# Side-chain preferences at a minibinder–sulfotransferase interface

## The starting design

The starting design was a 92-residue minibinder that lay along a largely hydrophobic surface of a vertebrate (Euteleostomi) sulfotransferase, possibly a single domain of the enzyme. All structures and outcomes described here were computed, and none was measured.

Target sequence: MLKKWLRIVDLFLLLQILVLFRNPKDTAVSFFHFHENVPSVPSYSSWDEFFLEFMNGKVGWGSYFDHAVTWNKHIEDENTMIVIYEDLKENLASGVKQIAEFFGFSPTTEQIQSIAERATFQAVKNKAQETHGAVGTVLFRKGVVGDWKNLFTEAQNQEMDAKFKVCLEGTKLGAKLKYDLYCKA

Starting binder sequence: MDKDEENEFFLELLILFLEDAENGQPPVLIRTKDGDLYILKIKINNKQKDIIKVIVKFLKAVEKKKVFDSIDKIIEFYLDDDSTVVFKKIKI

Modelled complex:
């Protein structure tokens, strides 16, 4: 048992892993819309049905909170980079630079700026005009912070707030998520 | 591929990775010591709570060549609890 555990840890430490987290309320809403729009995944008849399944971890990647608790244990590991969606939205170029450097890439300032401009250009292009049925998903176009306010009931808010408190309050990942800023009215 | 081309390719990959996050998926990008890249596409009925054990089991199977590098680079990895985890291999 101990020998097997040591081999798992040794193999894990040889990887470089990037994990991205978004606040749990906007995650739930975005994942609900993903299920509505992608035929190859399970359908849900309503937001209320999806919310129940999300909170019980009966979605394709399991429980958000189990995922977050697991990765929080590795938040200080040099081989693991945990990135917050809302931080990227505020400064995409800085975040892209840090991620590239983590994986050992050294893009120029011009290359990094080009990526940030491409993300912004797609948003403007899709909004201002329809040329060739503009393809590709526009980064951060639909990911408006606070979108959860349009769907969450007060009871669902209270349930999510309680779950966050139990699982993530007092953790480093919980602090990085800035729950009071993004998930409280 | 030269260094500038590798940097551009990685940045384009990162845009695709961020699109998964936009859709509310919890994307995980994994680089092995050999330089291979995988996006974890967690899939239906996954009862495994320790995703790190899943990742390590997957990479052990890859190292022992017990998973196929599939034609479409989508790798279904079956767990002993009847759940399935899907990885996508990315070529640089």
């Amino acid at each position: 048992m101990l020998k097997k555990w040591l081999r798992i840890v040794d193999l894990f430490l040889l990887l470089q892993i990037l994990v991205l987290f978004r606040n749990p309320k906007d995650t739930a809403v975005s994942f609900f819309h993903f299920h509505e729009n992608v035929p190859s995944v399970p359908s849900y008849s309503s937001w209320d049905e999806f919310f129940l399944e999300f909170m019980n971890g009966k979605v394709g990647w399991g429980s958000y909170f189990d995922h977050a608790v697991t990765w929080n244990k590795h938040i200080e590991d040099e081989n693991t980079m945990i990135v917050i969606y809302e931080d990227l939205k505020e400064n995409l170029a800085s975040g892209v630079k840090q991620i590239a450097e983590f994986f050992g890439f050294s893009p120029t300032t011009e290359q990094i700026q080009s990526i940030a401009e491409r993300a912004t250009f797609q948003a403007v292009k899709n909004k201002a005009q329809e040329t060739h049925g503009a393809v590709g998903t526009v980064l951060f176009r639909k990911g408006v912070v606070g979108d959860w306010k349009n769907l969450f009931t007060e009871a669902q808010n209270q349930e999510m707030d309680a779950k966050f408190k139990v699982c993530l309050e007092g953790t480093k990942l919980g602090a990085k998520l800035k729950y009071d800023l993004y998930c409280k009215a | 591929m030269d260094k500038d081309e590798e940097n551009e390719f990685f940045l384009e990959l990162l845009i695709l990775f961020l699109e998964d996050a936009e859709n509310g998926q919890p994307p995980v990008l994994i680089r092995t010591k050999d330089g291979d890249l995988y996006i974890l596409k967690i899939k239906i009925n996954n009862k495994q709570k320790d995703i790190i054990k899943v990742i390590v089991k997957f990479l052990k199977a890859v190292e022992k060549k017990k998973v196929f590098d599939s034609i479409d680079k989508i790798i279904e990895f079956y767990l002993d609890d009847d759940s399935t985890v899907v990885f996508k291999k990315i070529k640089i």

The binder's first helix placed Phe10, Leu11, Leu14 and Ile15 against a target surface that included Val96, Ile99, Phe103 and Ile115, while its Glu8 and Glu12 formed salt bridges with target Arg118. A loop then passed target Arg22, Phe34 and Tyr85 and led into a strand, where binder Leu29 and Arg31 paired with the backbone of target Leu18 and Gln16. The second helix covered target Trp71 and its surroundings.

Each design added mutations to the template, the best design up to that point, and was compared with it.

## Helix 1 and the first strand

The first design combined E19I with R31K and was about as good a predicted binder as the template, which was retained. Ile19 lay against target Gln122 and Ala123, whereas the glutamate had only grazed the surface. Lys31 lost the arginine's contact with target Phe105 but kept the hydrogen bonds to the backbone of Gln16 and Phe103.

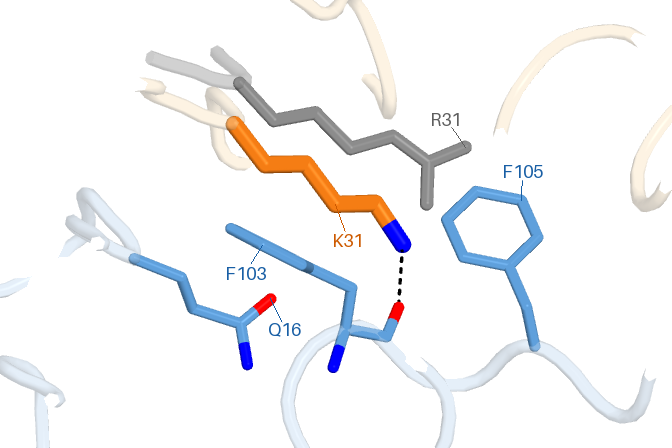
R31K beside target Gln16, Phe103 and Phe105, with the old side chain in gray, the new one in orange and target residues in blue. Here and below, any dashes link polar atoms that lie close in one sampled model; the text goes by what most predictions agree on, which may be fewer bonds.

E6V with K49Y left the predicted stability of the complex essentially unchanged, and neither was kept. Val6 settled against target Phe105, a more natural partner for valine than for glutamate. Binder position 49 remained peripheral, trading a faint contact with target Asp66 and Thr70 for an equally faint one with Trp61.

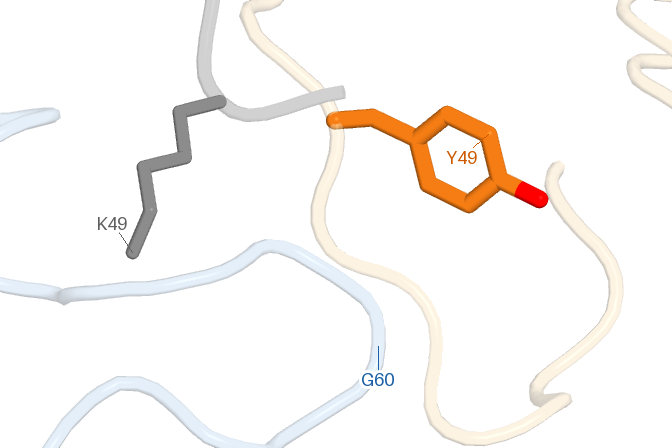
K49Y near target Gly60, with the old binder laid onto the new pose.

F10W with D50S gave a poorer predicted binder and was discarded. Trp10 met the same target residues as the phenylalanine (Ile99, Ala100, Phe103 and Phe105), while Ser50 lost the aspartate's marginal contact with target Thr70. The larger ring may have fitted less comfortably, but the two mutations were not tested separately.

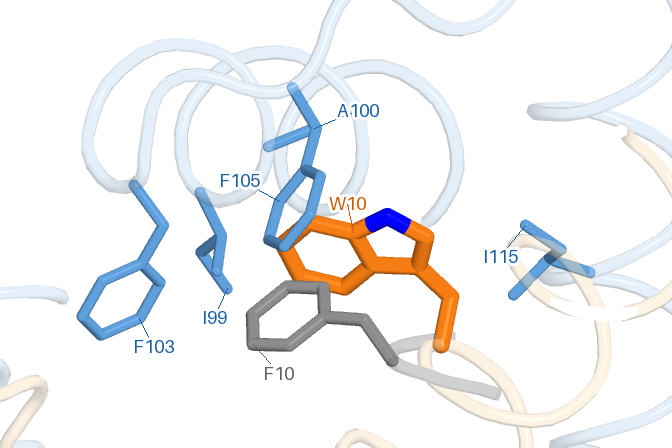
F10W among target Ile99, Ala100, Phe103, Phe105 and Ile115.

## The loop after helix 1

By the model, a design with E22Q and I92M was about as likely to bind as the template, and it was set aside. Gln22 still rested on target Tyr85 but lacked the glutamate's hydrogen bonds to Tyr85 and Arg22. At the binder's C-terminus, Met92 made fuller contact with target Phe105. These changes were either minor or offset each other.

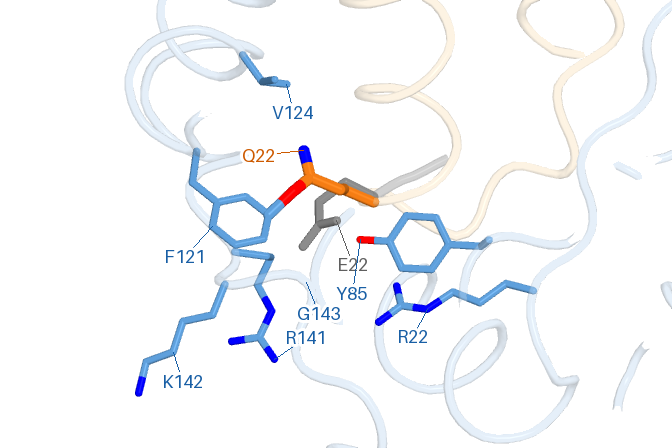
E22Q near target Arg22, Tyr85 and Lys142.

E22D with N23L was predicted to stabilize the complex, and this design became the template. The shorter Asp22 left target Tyr85, forming a salt bridge with target Arg22 and a backbone hydrogen bond to Ser30. Leu23 lay on target Phe34, as the asparagine had, but offered the ring a nonpolar partner. Binder Leu18 also moved from target Leu139 to Leu20 and Leu88. Either mutation, or both, could have supplied the gain.

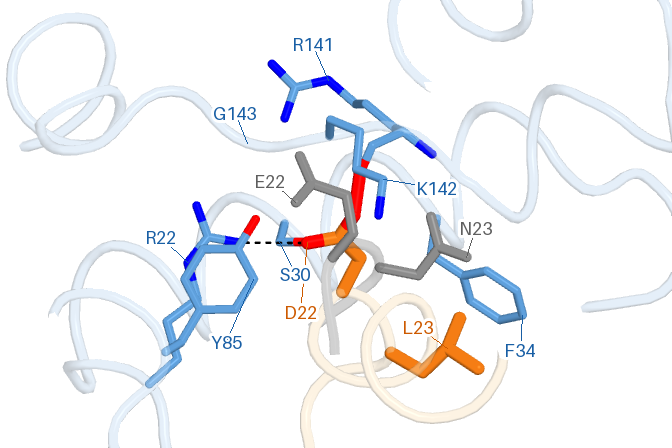
E22D and N23L with target Arg22, Ser30, Phe34 and Tyr85.

A21N alone produced a better predicted binder and was carried forward as the new template. The alanine had touched target Leu20 and Tyr85; Asn21 kept the Tyr85 contact and added a hydrogen bond to target Arg22. Binder Ile15 gained target Leu92, although Asp22 lost its salt bridge and its bond to Ser30. A small polar side chain plausibly suited this spot because it could accept a hydrogen bond from the arginine while staying against the ring.

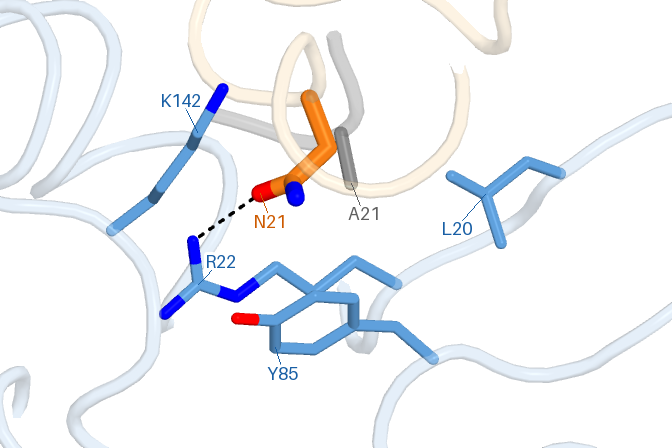
A21N among target Leu20, Arg22, Tyr85 and Lys142.

## The start of helix 1 and the approach to the strand

N7D with V54Y was predicted to destabilize the complex severely, and the template stood. Asn7 had hydrogen-bonded to the backbone of target Ser106 and lain against Ser106 and Pro107. Asp7 instead met target Ile115 and Arg118, and binder Leu11 lost target Pro107 and Gln111, suggesting that the helix had shifted despite a new salt bridge to Arg118. Binder position 54 had no stable target contact with either side chain.

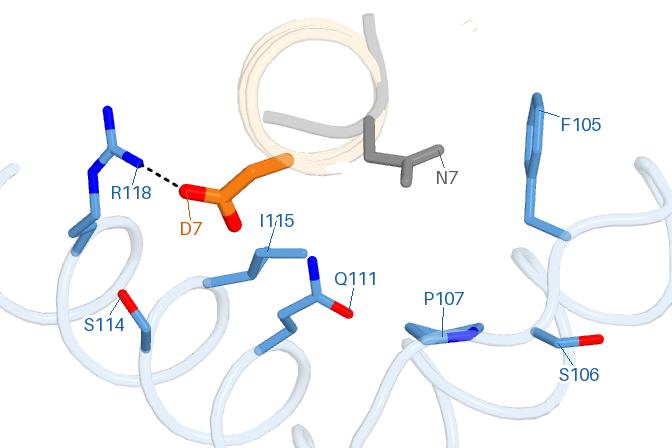
N7D with target Ser106, Pro107, Ile115 and Arg118.

P26L made the binder less likely to bind, by the model, and was rejected. Pro26 had sat against target Val19, Phe21 and His67; leucine exchanged Val19 for Tyr64. Binder Asn21 also lost target Arg22 and Tyr85. Proline restricts the backbone, and it may have held this loop in shape ahead of the paired strand.

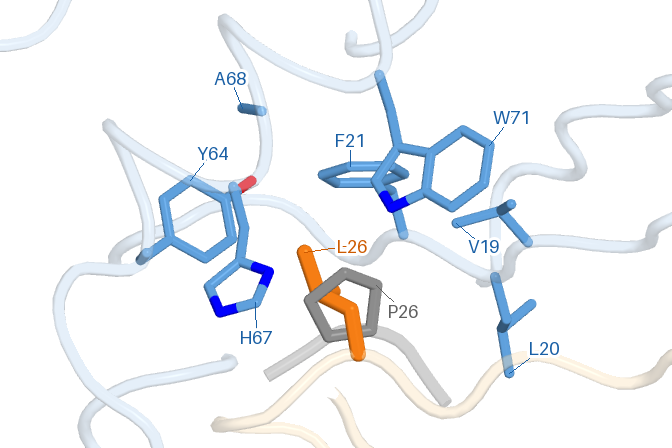
P26L among target Val19, Phe21, Tyr64 and His67.

For D22E with N46D, predicted binding was about the same, so the template was retained. Glu22 made a backbone hydrogen bond to target Ser30, which the aspartate had simply touched. Asp46 brought a like charge near target Asp66, where the asparagine had made no lasting contact. Binder Asn21 lost its bond to target Arg22 without evident cost, so that bond alone did not appear decisive.

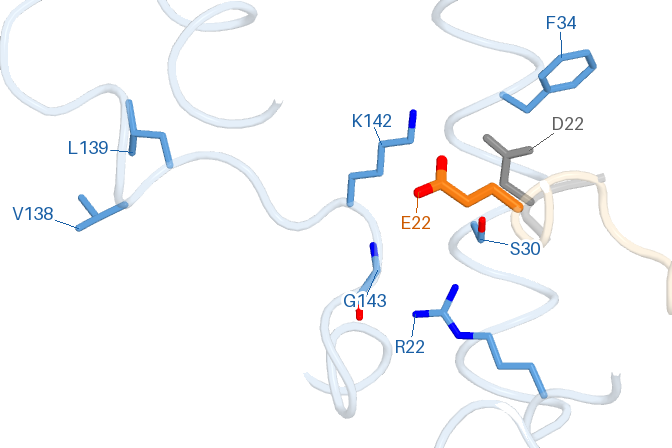
D22E near target Arg22, Ser30, Phe34 and Lys142.

Combining N7D with P26L yielded a much poorer predicted binder, which was dropped. Here Asp7 preserved the asparagine's contacts with target Ser106 and Pro107, while Leu26 again traded target Val19 for Tyr64 and binder Asn21 lost its partners. The penalty exceeded that of P26L alone, implying a cost from Asp7 that its contacts did not reveal.

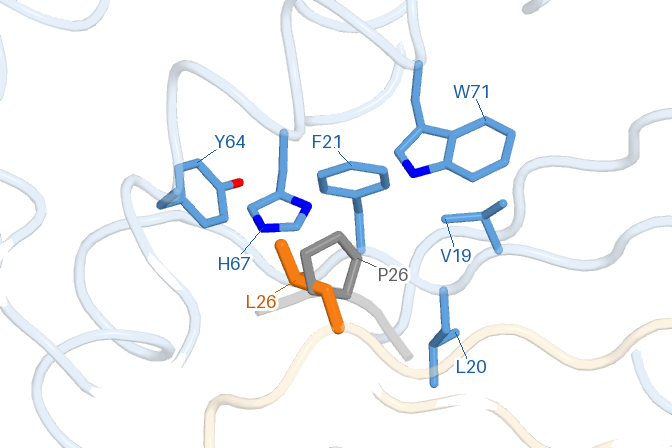
P26L with target Val19, Leu20, Phe21, Tyr64 and His67.

R31K alone neither stabilized nor destabilized the predicted complex appreciably, and Arg31 was kept. As before, the lysine gave up target Phe105 but preserved the bonds to Gln16 and Phe103. The backbone pairing probably mattered more than which long, basic side chain accompanied it.

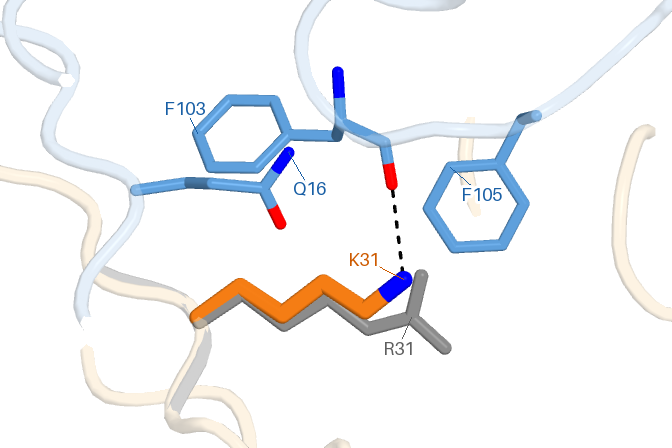
R31K beside target Gln16, Phe103 and Phe105.

## The loop before helix 2, and both ends of helix 1

With N45K, the binder was far less likely to bind, by the model, and the mutation was not adopted. Neither side chain engaged the target steadily, so local contacts did not explain the result. Binder Phe17 lost target Leu20 and Asn21 lost both its partners, hinting at an indirect effect on the fold or pose.

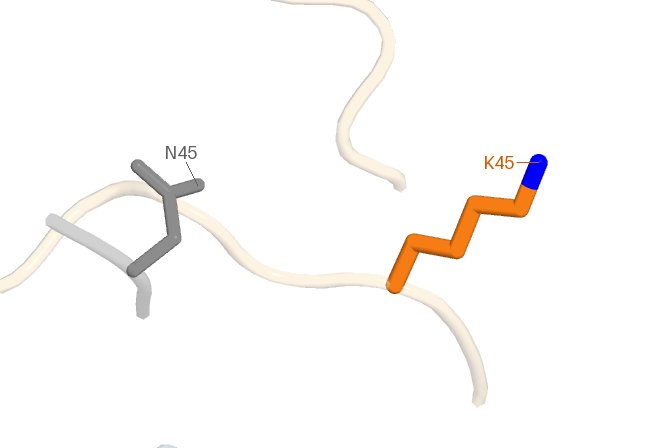
N45K with the old binder laid onto the new pose and no target residue close enough to be drawn.

N7D on its own was predicted to destabilize the complex and was not kept. Asp7 held no consistent target contact, giving up both Ser106 and Pro107. Every design containing it had fared worse, although its contacts differed each time. One possible reason is that a carboxylate, unlike an amide, cannot donate a side-chain hydrogen bond to the target backbone and is costly to shield from water.

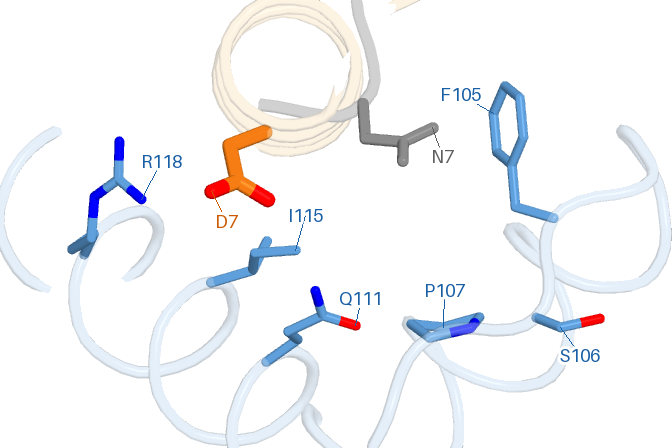
N7D near target Phe105, Ser106, Pro107 and Gln111.

A design carrying I44Y and K49Y was a poorer predicted binder, and the template remained. Ile44 had rested on target Asp66 and His67; Tyr44 moved to a patch including target Phe31, Val41 and Trp61, and hydrogen-bonded to His35 and the backbone of Gly60. Tyr49 also met target Trp61, forfeiting the salt bridge to Asp66 and backbone bond to Thr70 that Lys49 made in this template. The new aromatic contacts apparently did not repay what was lost, although neither mutation was isolated.

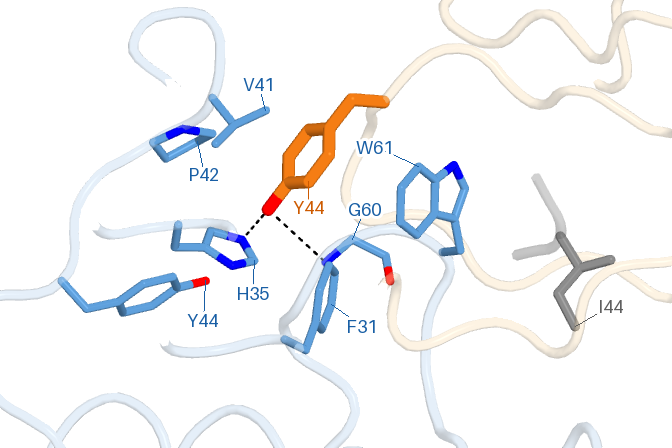
I44Y among target Phe31, His35, Val41, Gly60 and Trp61, with the old binder laid onto the new pose.

By the model, I44T left the binder less likely to bind, and it was discarded. The smaller, more polar threonine lost target Asp66 and His67, and binder Lys49 lost its salt bridge. Since both replacements left this site, isoleucine may have had the size and shape needed to seat the loop there.

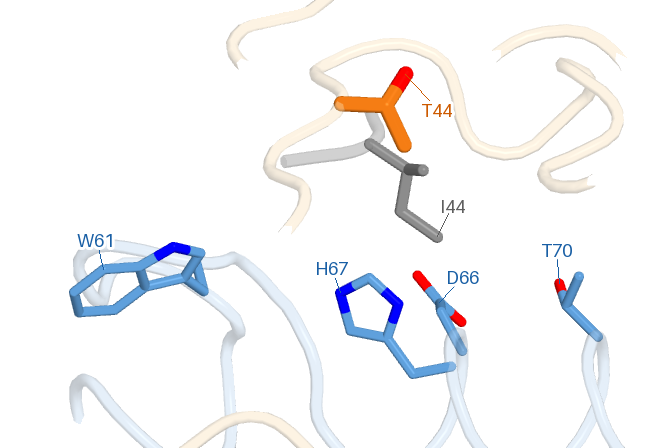
I44T near target Trp61, Asp66, His67 and Thr70.

E19A had no clear effect on predicted stability and was not carried forward. Glu19 had touched target Lys142 and made a backbone hydrogen bond to it, whereas Ala19 lay against target Phe140. Together with the earlier isoleucine, this suggested a tolerant position.

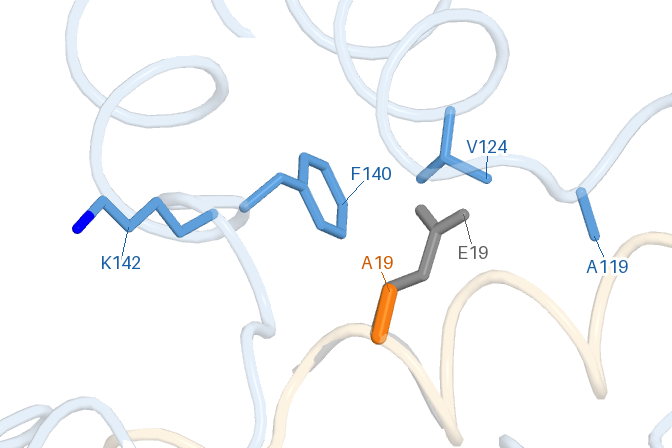
E19A near target Ala119, Val124, Phe140 and Lys142.

## The interface as a whole

The best design carried A21N, E22D and N23L. It was a far better predicted binder than the starting design, and its interface was modelled with confidence.

Final binder sequence: MDKDEENEFFLELLILFLEDNDLGQPPVLIRTKDGDLYILKIKINNKQKDIIKVIVKFLKAVEKKKVFDSIDKIIEFYLDDDSTVVFKKIKI

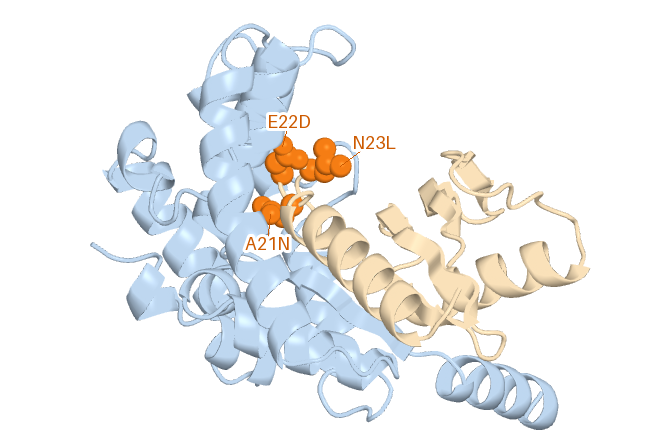
The whole final complex, with the target in pale blue, the binder in pale orange and the side chains that differ from the start as orange spheres.

The predictions favored a binder that covered the target's hydrophobic surface with Phe10, Leu11, Leu14, Ile15, Phe17 and Leu18, paired backbones through residues 27, 29 and 31, and set isoleucines 51, 52 and 55 against target Trp71. Acidic residues at binder positions 8 and 12 complemented target Arg118. Most of these positions were never varied, so their roles were inferred from contacts alone.

Among the positions that were varied, the model favored a neutral amide at 7 beside target Ser106, asparagine at 21 by target Arg22 and Tyr85, proline at 26 and isoleucine at 44. Leucine at 23, against target Phe34, was favored in combination with aspartate at 22, while binder positions 19, 22 and 31 tolerated the alternatives tried.

The predictions argued against aspartate at 7, leucine at 26, threonine at 44 and lysine at 45, even though that last position lay off the interface. Tryptophan at 10 and tyrosine at 44 or 54 appeared only in poorer paired designs and warranted caution. Overall, the model favored well-matched side chains in the loop after helix 1, and added bulk alone brought no predicted benefit.